The target is an antibiotic biosynthesis monooxygenase from Flavobacteriaceae, or possibly one domain of it. The site combines a helical surface with a loop and the strand that follows, and an 81-residue minibinder lies against it using its first and third helices. All structures and binding outcomes here are computed, and none has been checked by experiment.

Target sequence: METNCEVILKSEVKNSMVNNLMNFLDENLPNVRGFKGCLSVKILFNKETNEMVFYEEWISKNHHTDYIAFISNNGIMAKLAAFLTKAPEINYYHKLAI

Starting binder: MLEEINAFYERFVRLLEFIGRKYNEDLEEVYEEAKNLYDELYRFYRKYSRRADPEEKKRFESLLQFLRQLKEAFEAAVRRQ

Structure prediction before any mutation:
Amino acid sequence: METNCEVILKSEVKNSMVNNLMNFLDENLPNVRGFKGCLSVKILFNKETNEMVFYEEWISKNHHTDYIAFISNNGIMAKLAAFLTKAPEINYYHKLAI
Amino acid sequence: MLEEINAFYERFVRLLEFIGRKYNEDLEEVYEEAKNLYDELYRFYRKYSRRADPEEKKRFESLLQFLRQLKEAFEAAVRRQ
């Protein structure tokens, strides 16, 4: 069985912008969840560090990079980056069958 | 050197805004601006990196990685048009 692509995106949210980002995500998450190749998106947040982690499953890495390109080219990435203190860290994995 | 990395990040955000506006109008300009920021950041990081603490290095390297990915994607798109 072919394994899907697991994506861990780690970001740090500007302290003053946490509520604004939550509202932005509430509006925009259906778009990522409906994008070709997206299987799931789970969001974790640490209030003490303002770290927000996106744990995502995609059919392939290429489907995820297509999504990143799509939101870069239409300006959504710029809006997301304005909430963050630094560029997010993106790592790709395969789920082990254990 | 936190001030410098914060400044590069703000320039990156402005670049992303530029990309969103100009991608469909002038892809070559989008590529050149991404390349210019990447090259400047790369030269700065090579000069600064010996003095950076681990967190500063991580912030620079994450930004470099993201910019490199964008630059390479735009270069490929320019070649296809």

At the start, binder Y9 lies along target T85, K86 and A87, while binder L16 and F66 both meet target M77. Binder E10 and E55 form salt bridges with target K14 and K86, respectively. Each variant is built on the template, meaning the best design so far.

If the binder takes on E17D+I19F, its predicted engagement with the target is impaired. On helix 1, the shorter aspartate keeps little of the glutamate's packing against target A78, and phenylalanine only grazes target S72 and N73, as isoleucine does. Binder V13 also loses its packing on target A81.

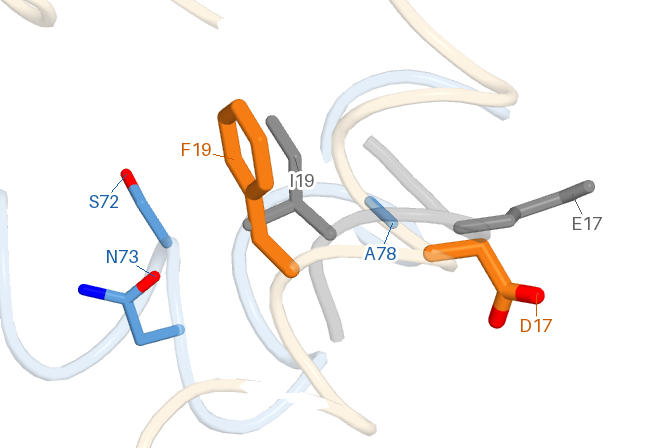
E17D+I19F beside target S72, N73 and A78, with old side chains gray, new ones orange and target residues blue. In every panel, a dashed line is a polar contact in that particular model; the text counts only contacts that most of the models share.

The E17W+S62M+F66V variant is predicted to lose much of its affinity, and it cannot be placed reliably. On helix 3 of the template, F66 covers target M77 and P88. Valine probably cannot span that patch, though the two bulkier swaps may share the blame.

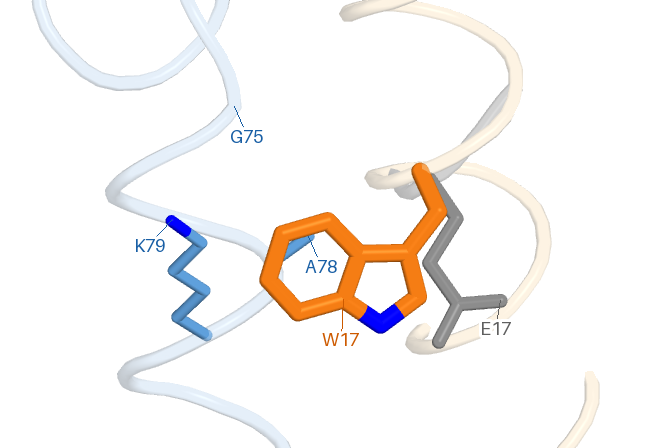
E17W overlaid on the template's pose, near target G75, A78 and K79.

The binder bearing E17F+I19W+K58L is expected to stick less well than the template. Both new rings merely brush the target, and L58 finds no steady partner. New contacts along helix 3 apparently fail to offset the looser packing at target A78 and A81 and the lost salt bridge to target K86.

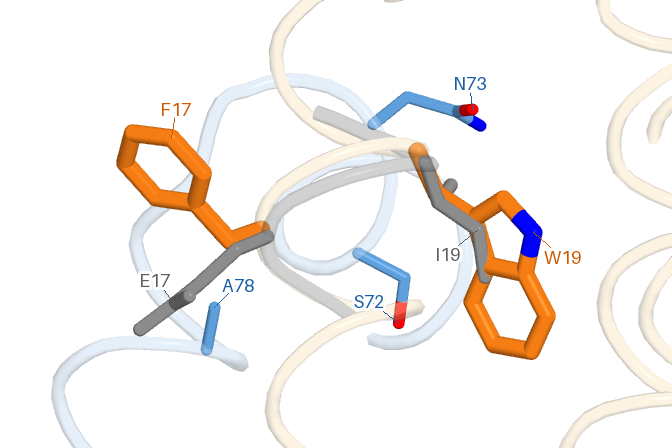
E17F+I19W with target S72, N73 and A78.

As a variant of the template, L16W+G20Y+Q65W is a far weaker binder in the model, with no dependable pose. Binder L16 normally sits against target M77 and A78, while binder G20 skims target S72, N73 and G75. Large rings could crowd this stretch, but Q65W, near target I90, may contribute too.

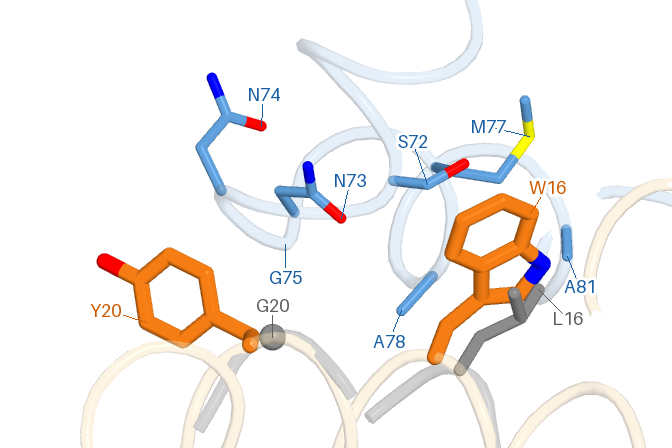
L16W+G20Y overlaid on the template's pose, among target S72, N73, G75, M77 and A78.

Per the model, L16Y+I19L severely impairs recognition of the target, leaving the binding geometry uncertain. I19L is a mild change at a marginal contact, so suspicion falls on tyrosine, which brings a broad ring and a hydroxyl to the nonpolar surface of target M77 and A78.

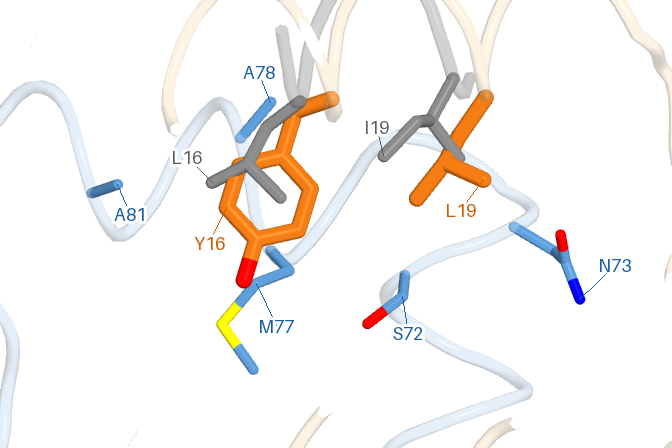
L16Y+I19L near target S72, N73, M77 and A78.

With L16M+L63A, the binder's modelled engagement is badly impaired, and no clear pose emerges. Methionine preserves the hydrophobic character at binder position 16 but lacks leucine's branched shape, while alanine removes most of the side chain resting on target A87. Either loss could matter.

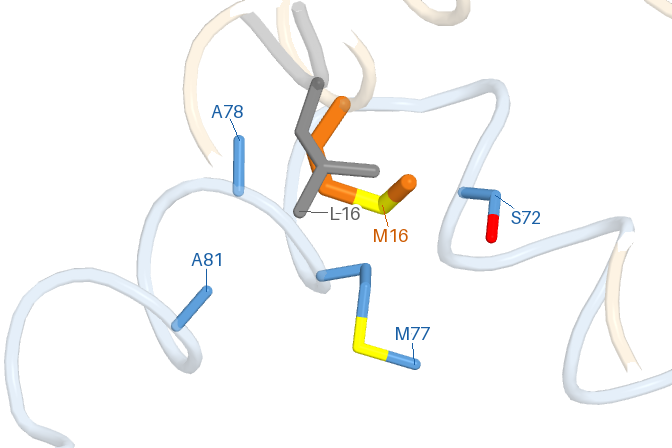
L16M with target M77, A78 and A81.

The L16D+F74V variant loses a great deal of predicted affinity and has no reliable placement. Burying a carboxylate against target M77 and A78 should be costly, since neither side chain can replace the water around it. Binder F74 only grazes target N73 in the template, though shrinking it could affect the binder's own packing.

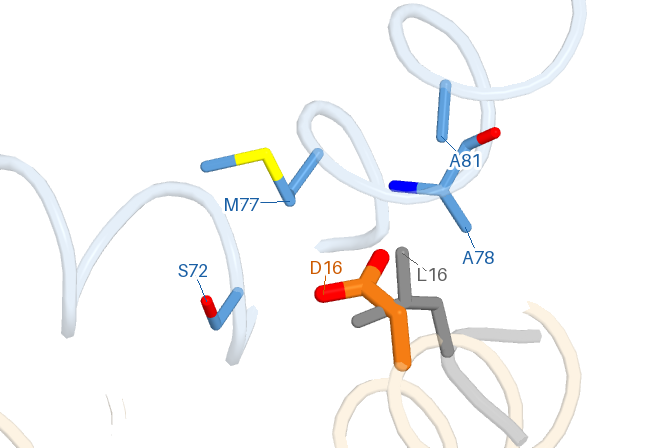
L16D beside target M77, A78 and A81.

The binder carrying I19Y+R59H is predicted to hold on less well than the template. Binder R59 packs against target K86 despite their like charges, so histidine might ease repulsion while sacrificing reach. The pose is too uncertain to check this or to show what Y19 does.

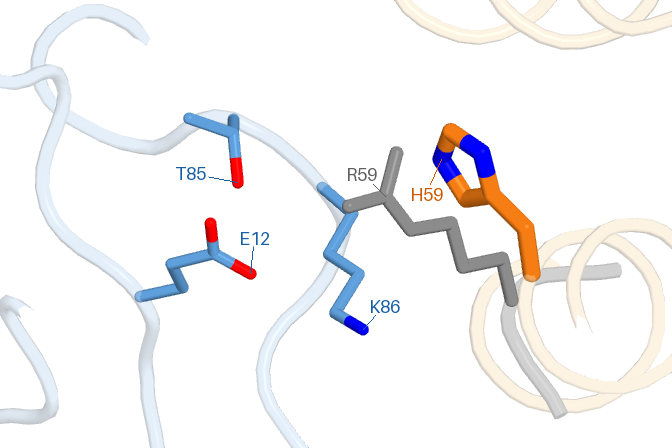
R59H near target E12, T85 and K86.

Relative to the template, E10Q+Y23L+L63S is computed to be a weaker binder. Neutral Q10 gives up the salt bridge to target K14, and the smaller L23 and S63 scarcely reach target N73 and A87, respectively. The salt bridge to target K86 also goes, and added contacts along helix 3 do not appear to compensate.

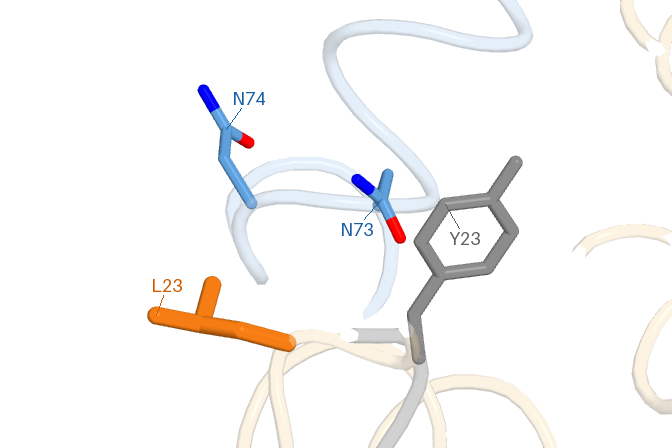
Y23L beside target N73 and N74.

According to the model, E10Q+L63F+L70P sharply impairs recognition, and no trustworthy pose remains. Proline lacks the amide hydrogen a helix needs and probably distorts helix 3. Removing the charge opposite target K14 and adding bulk opposite target A87 may compound the damage.

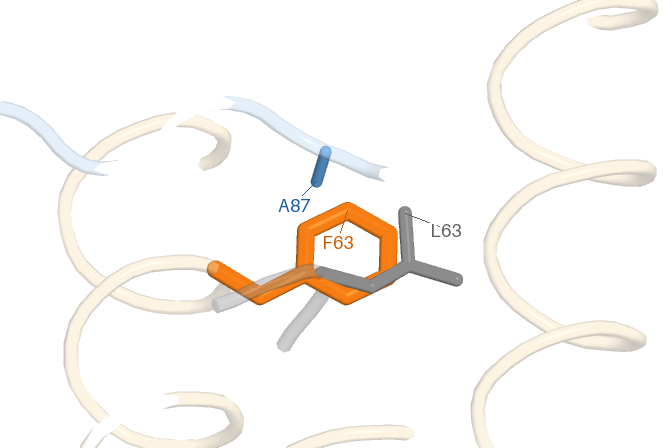
L63F with target A87.

If the binder takes on Y9D+V13D, its engagement is expected to suffer greatly. In the template, Y9 covers the target loop and hydrogen-bonds to the backbone of target A81, while V13 rests on target A81 and A82. The variant has no settled pose, plausibly because two short, charged side chains cannot supply that packing.

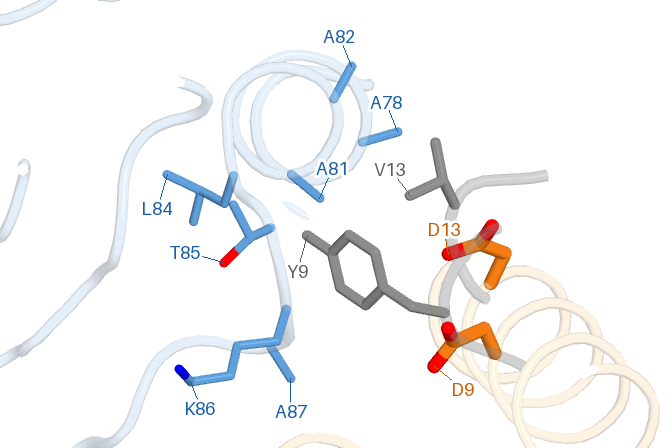
Y9D+V13D near target A81, A82, T85, K86 and A87.

The V13L+Q65N+Q69L variant gains substantially in predicted affinity and becomes the template. Both glutamines make only glancing contact, whereas N65 hydrogen-bonds to the backbone of target I90 and L69 packs against target T65 and Y92. A short amide for the strand's backbone and a hydrophobe for the neighbouring ring seem well matched to this surface. Binder I19 and G20 also engage target S72, and binder A73 meets target T65. L13 actually packs less than valine, and binder Y9 loses its bond to target A81, so helix 3 is the likelier source of the gain, though no swap is tested alone.

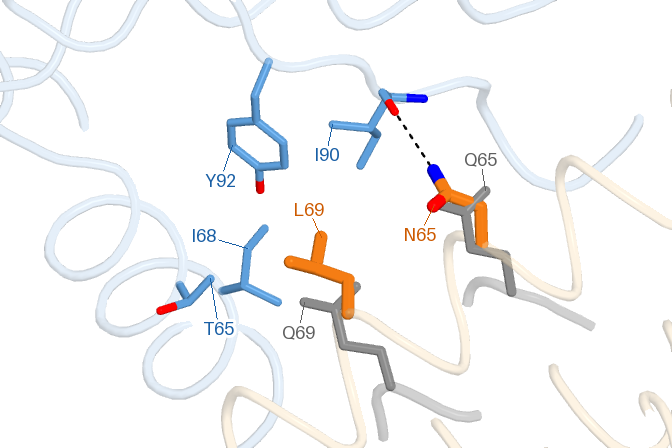
Q65N+Q69L with target T65, I68, I90 and Y92.

The binder bearing F12W+G20A is predicted to stick better than the template, and both swaps are carried forward. Where phenylalanine just reaches target A87, the larger indole spreads from helix 1 over target A81, A87 and P88. That added nonpolar contact probably outweighs the loss of the backbone hydrogen bond between binder position 20 and target S72. Alanine may also steady the helix.

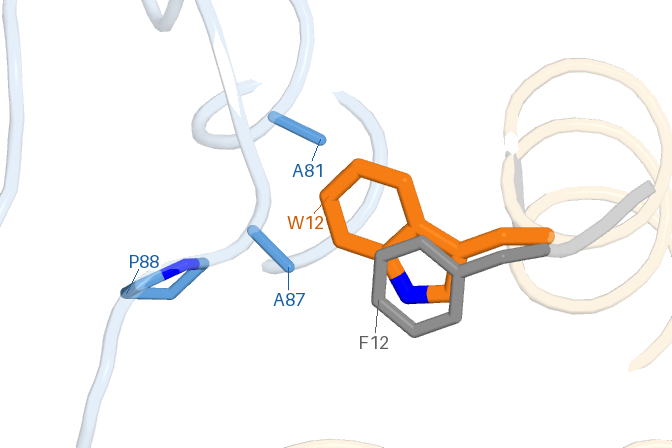
F12W beside target A81, A87 and P88.

As a variant of this template, L41T+R59F+F74I is a stronger predicted binder and takes its place. F59 keeps the packing against target K86 without bringing a positive charge, which may help. Yet I74 abandons phenylalanine's contacts with target A69, S72 and N73, and binder position 41, on helix 2, has no steady target contact either way. Elsewhere, binder Y9 gains a hydrogen bond to target K14, binder W12 reaches target K86, and packing around target N73 rearranges. These mixed changes only partly explain the improvement.

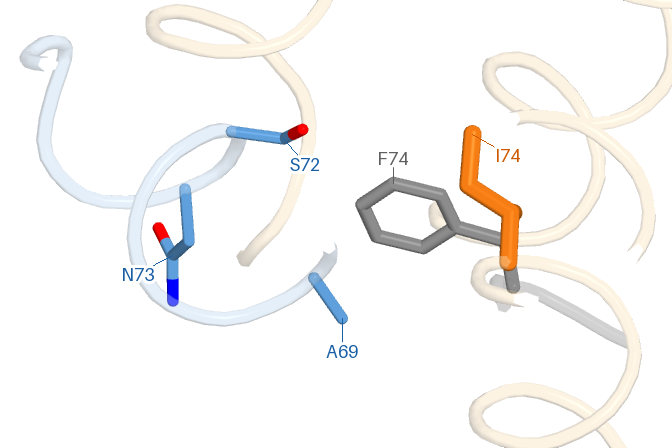
F74I near target A69, S72 and N73.

Per the model, N65Q+L69Q+A76D probably impairs recognition. Both restored glutamines hydrogen-bond to the backbone of target I90, but Q65 loses the packing on target E89, and Q69 that on target I90 and Y92. Binder position 76 has no steady partner before or after. Hydrogen bonds alone seem a poor substitute for a close fit along this strand.

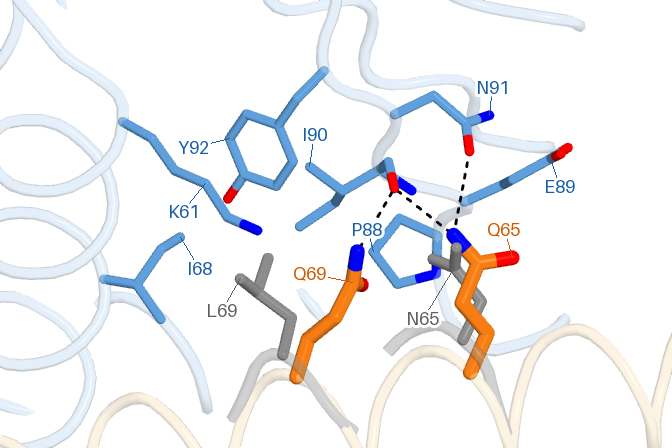
N65Q+L69Q with target E89, I90, N91 and Y92.

With L16H+F66L+A73Q, the binder's predicted engagement falls steeply, and its position becomes uncertain. Histidine brings polarity to target M77 and A78, leucine replaces a ring spanning target M77, A87, P88 and I90, and glutamine needs more room than the alanine against target T65 and I68. Any of these could disrupt the fit.

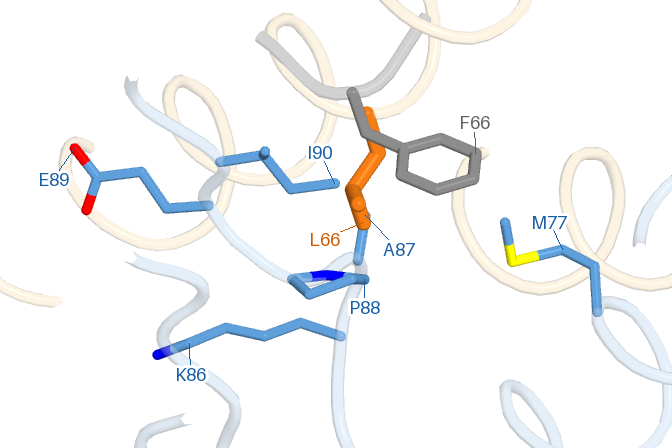
F66L overlaid on the template's pose, among target M77, A87, P88 and I90.

The best design overall carries F12W+L41T+R59F+F74I+G20A on top of V13L+Q65N+Q69L. It is predicted to bind far better than the starting design, through a confidently modelled interface.

Final binder: MLEEINAFYERWLRLLEFIARKYNEDLEEVYEEAKNLYDETYRFYRKYSRRADPEEKKFFESLLNFLRLLKEAIEAAVRRQ

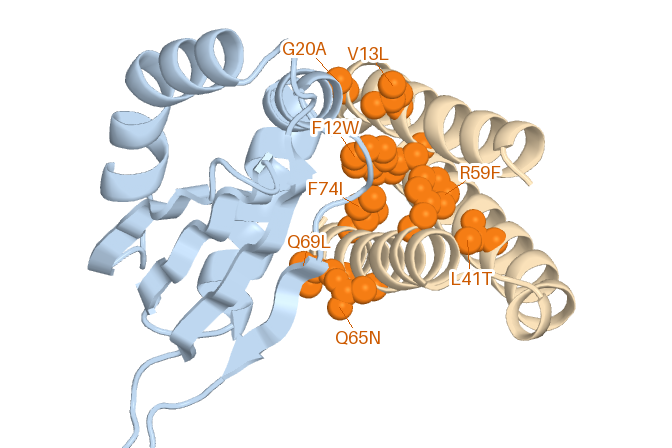
The final complex, with the target pale blue, the binder pale orange and side chains that differ from the start as orange spheres.

The predictions favor a hydrophobic centre, with binder L16 on target M77 and A78, binder F66 reaching from target M77 to I90, and binder Y9 and W12 covering the target loop around K86. Beside these, they favor an uncharged F59 against target K86 and L63 against target A87. The target strand is best served by a short hydrogen-bonding amide at binder position 65 and a leucine at 69, with the binder's small A73 against the adjacent target helix. At the rim, binder E55, E72 and R80 pair with target K86, K61 and D66, respectively.

Because the swaps come in groups, each preference is an inference. Still, every variant that replaces binder L16 or F66 fares far worse in the model, and none with a ring at binder position 17 or 19 improves on its template. The predictions also argue against acidic side chains on the nonpolar patches, proline within helix 3, and giving up close packing for an extra hydrogen bond.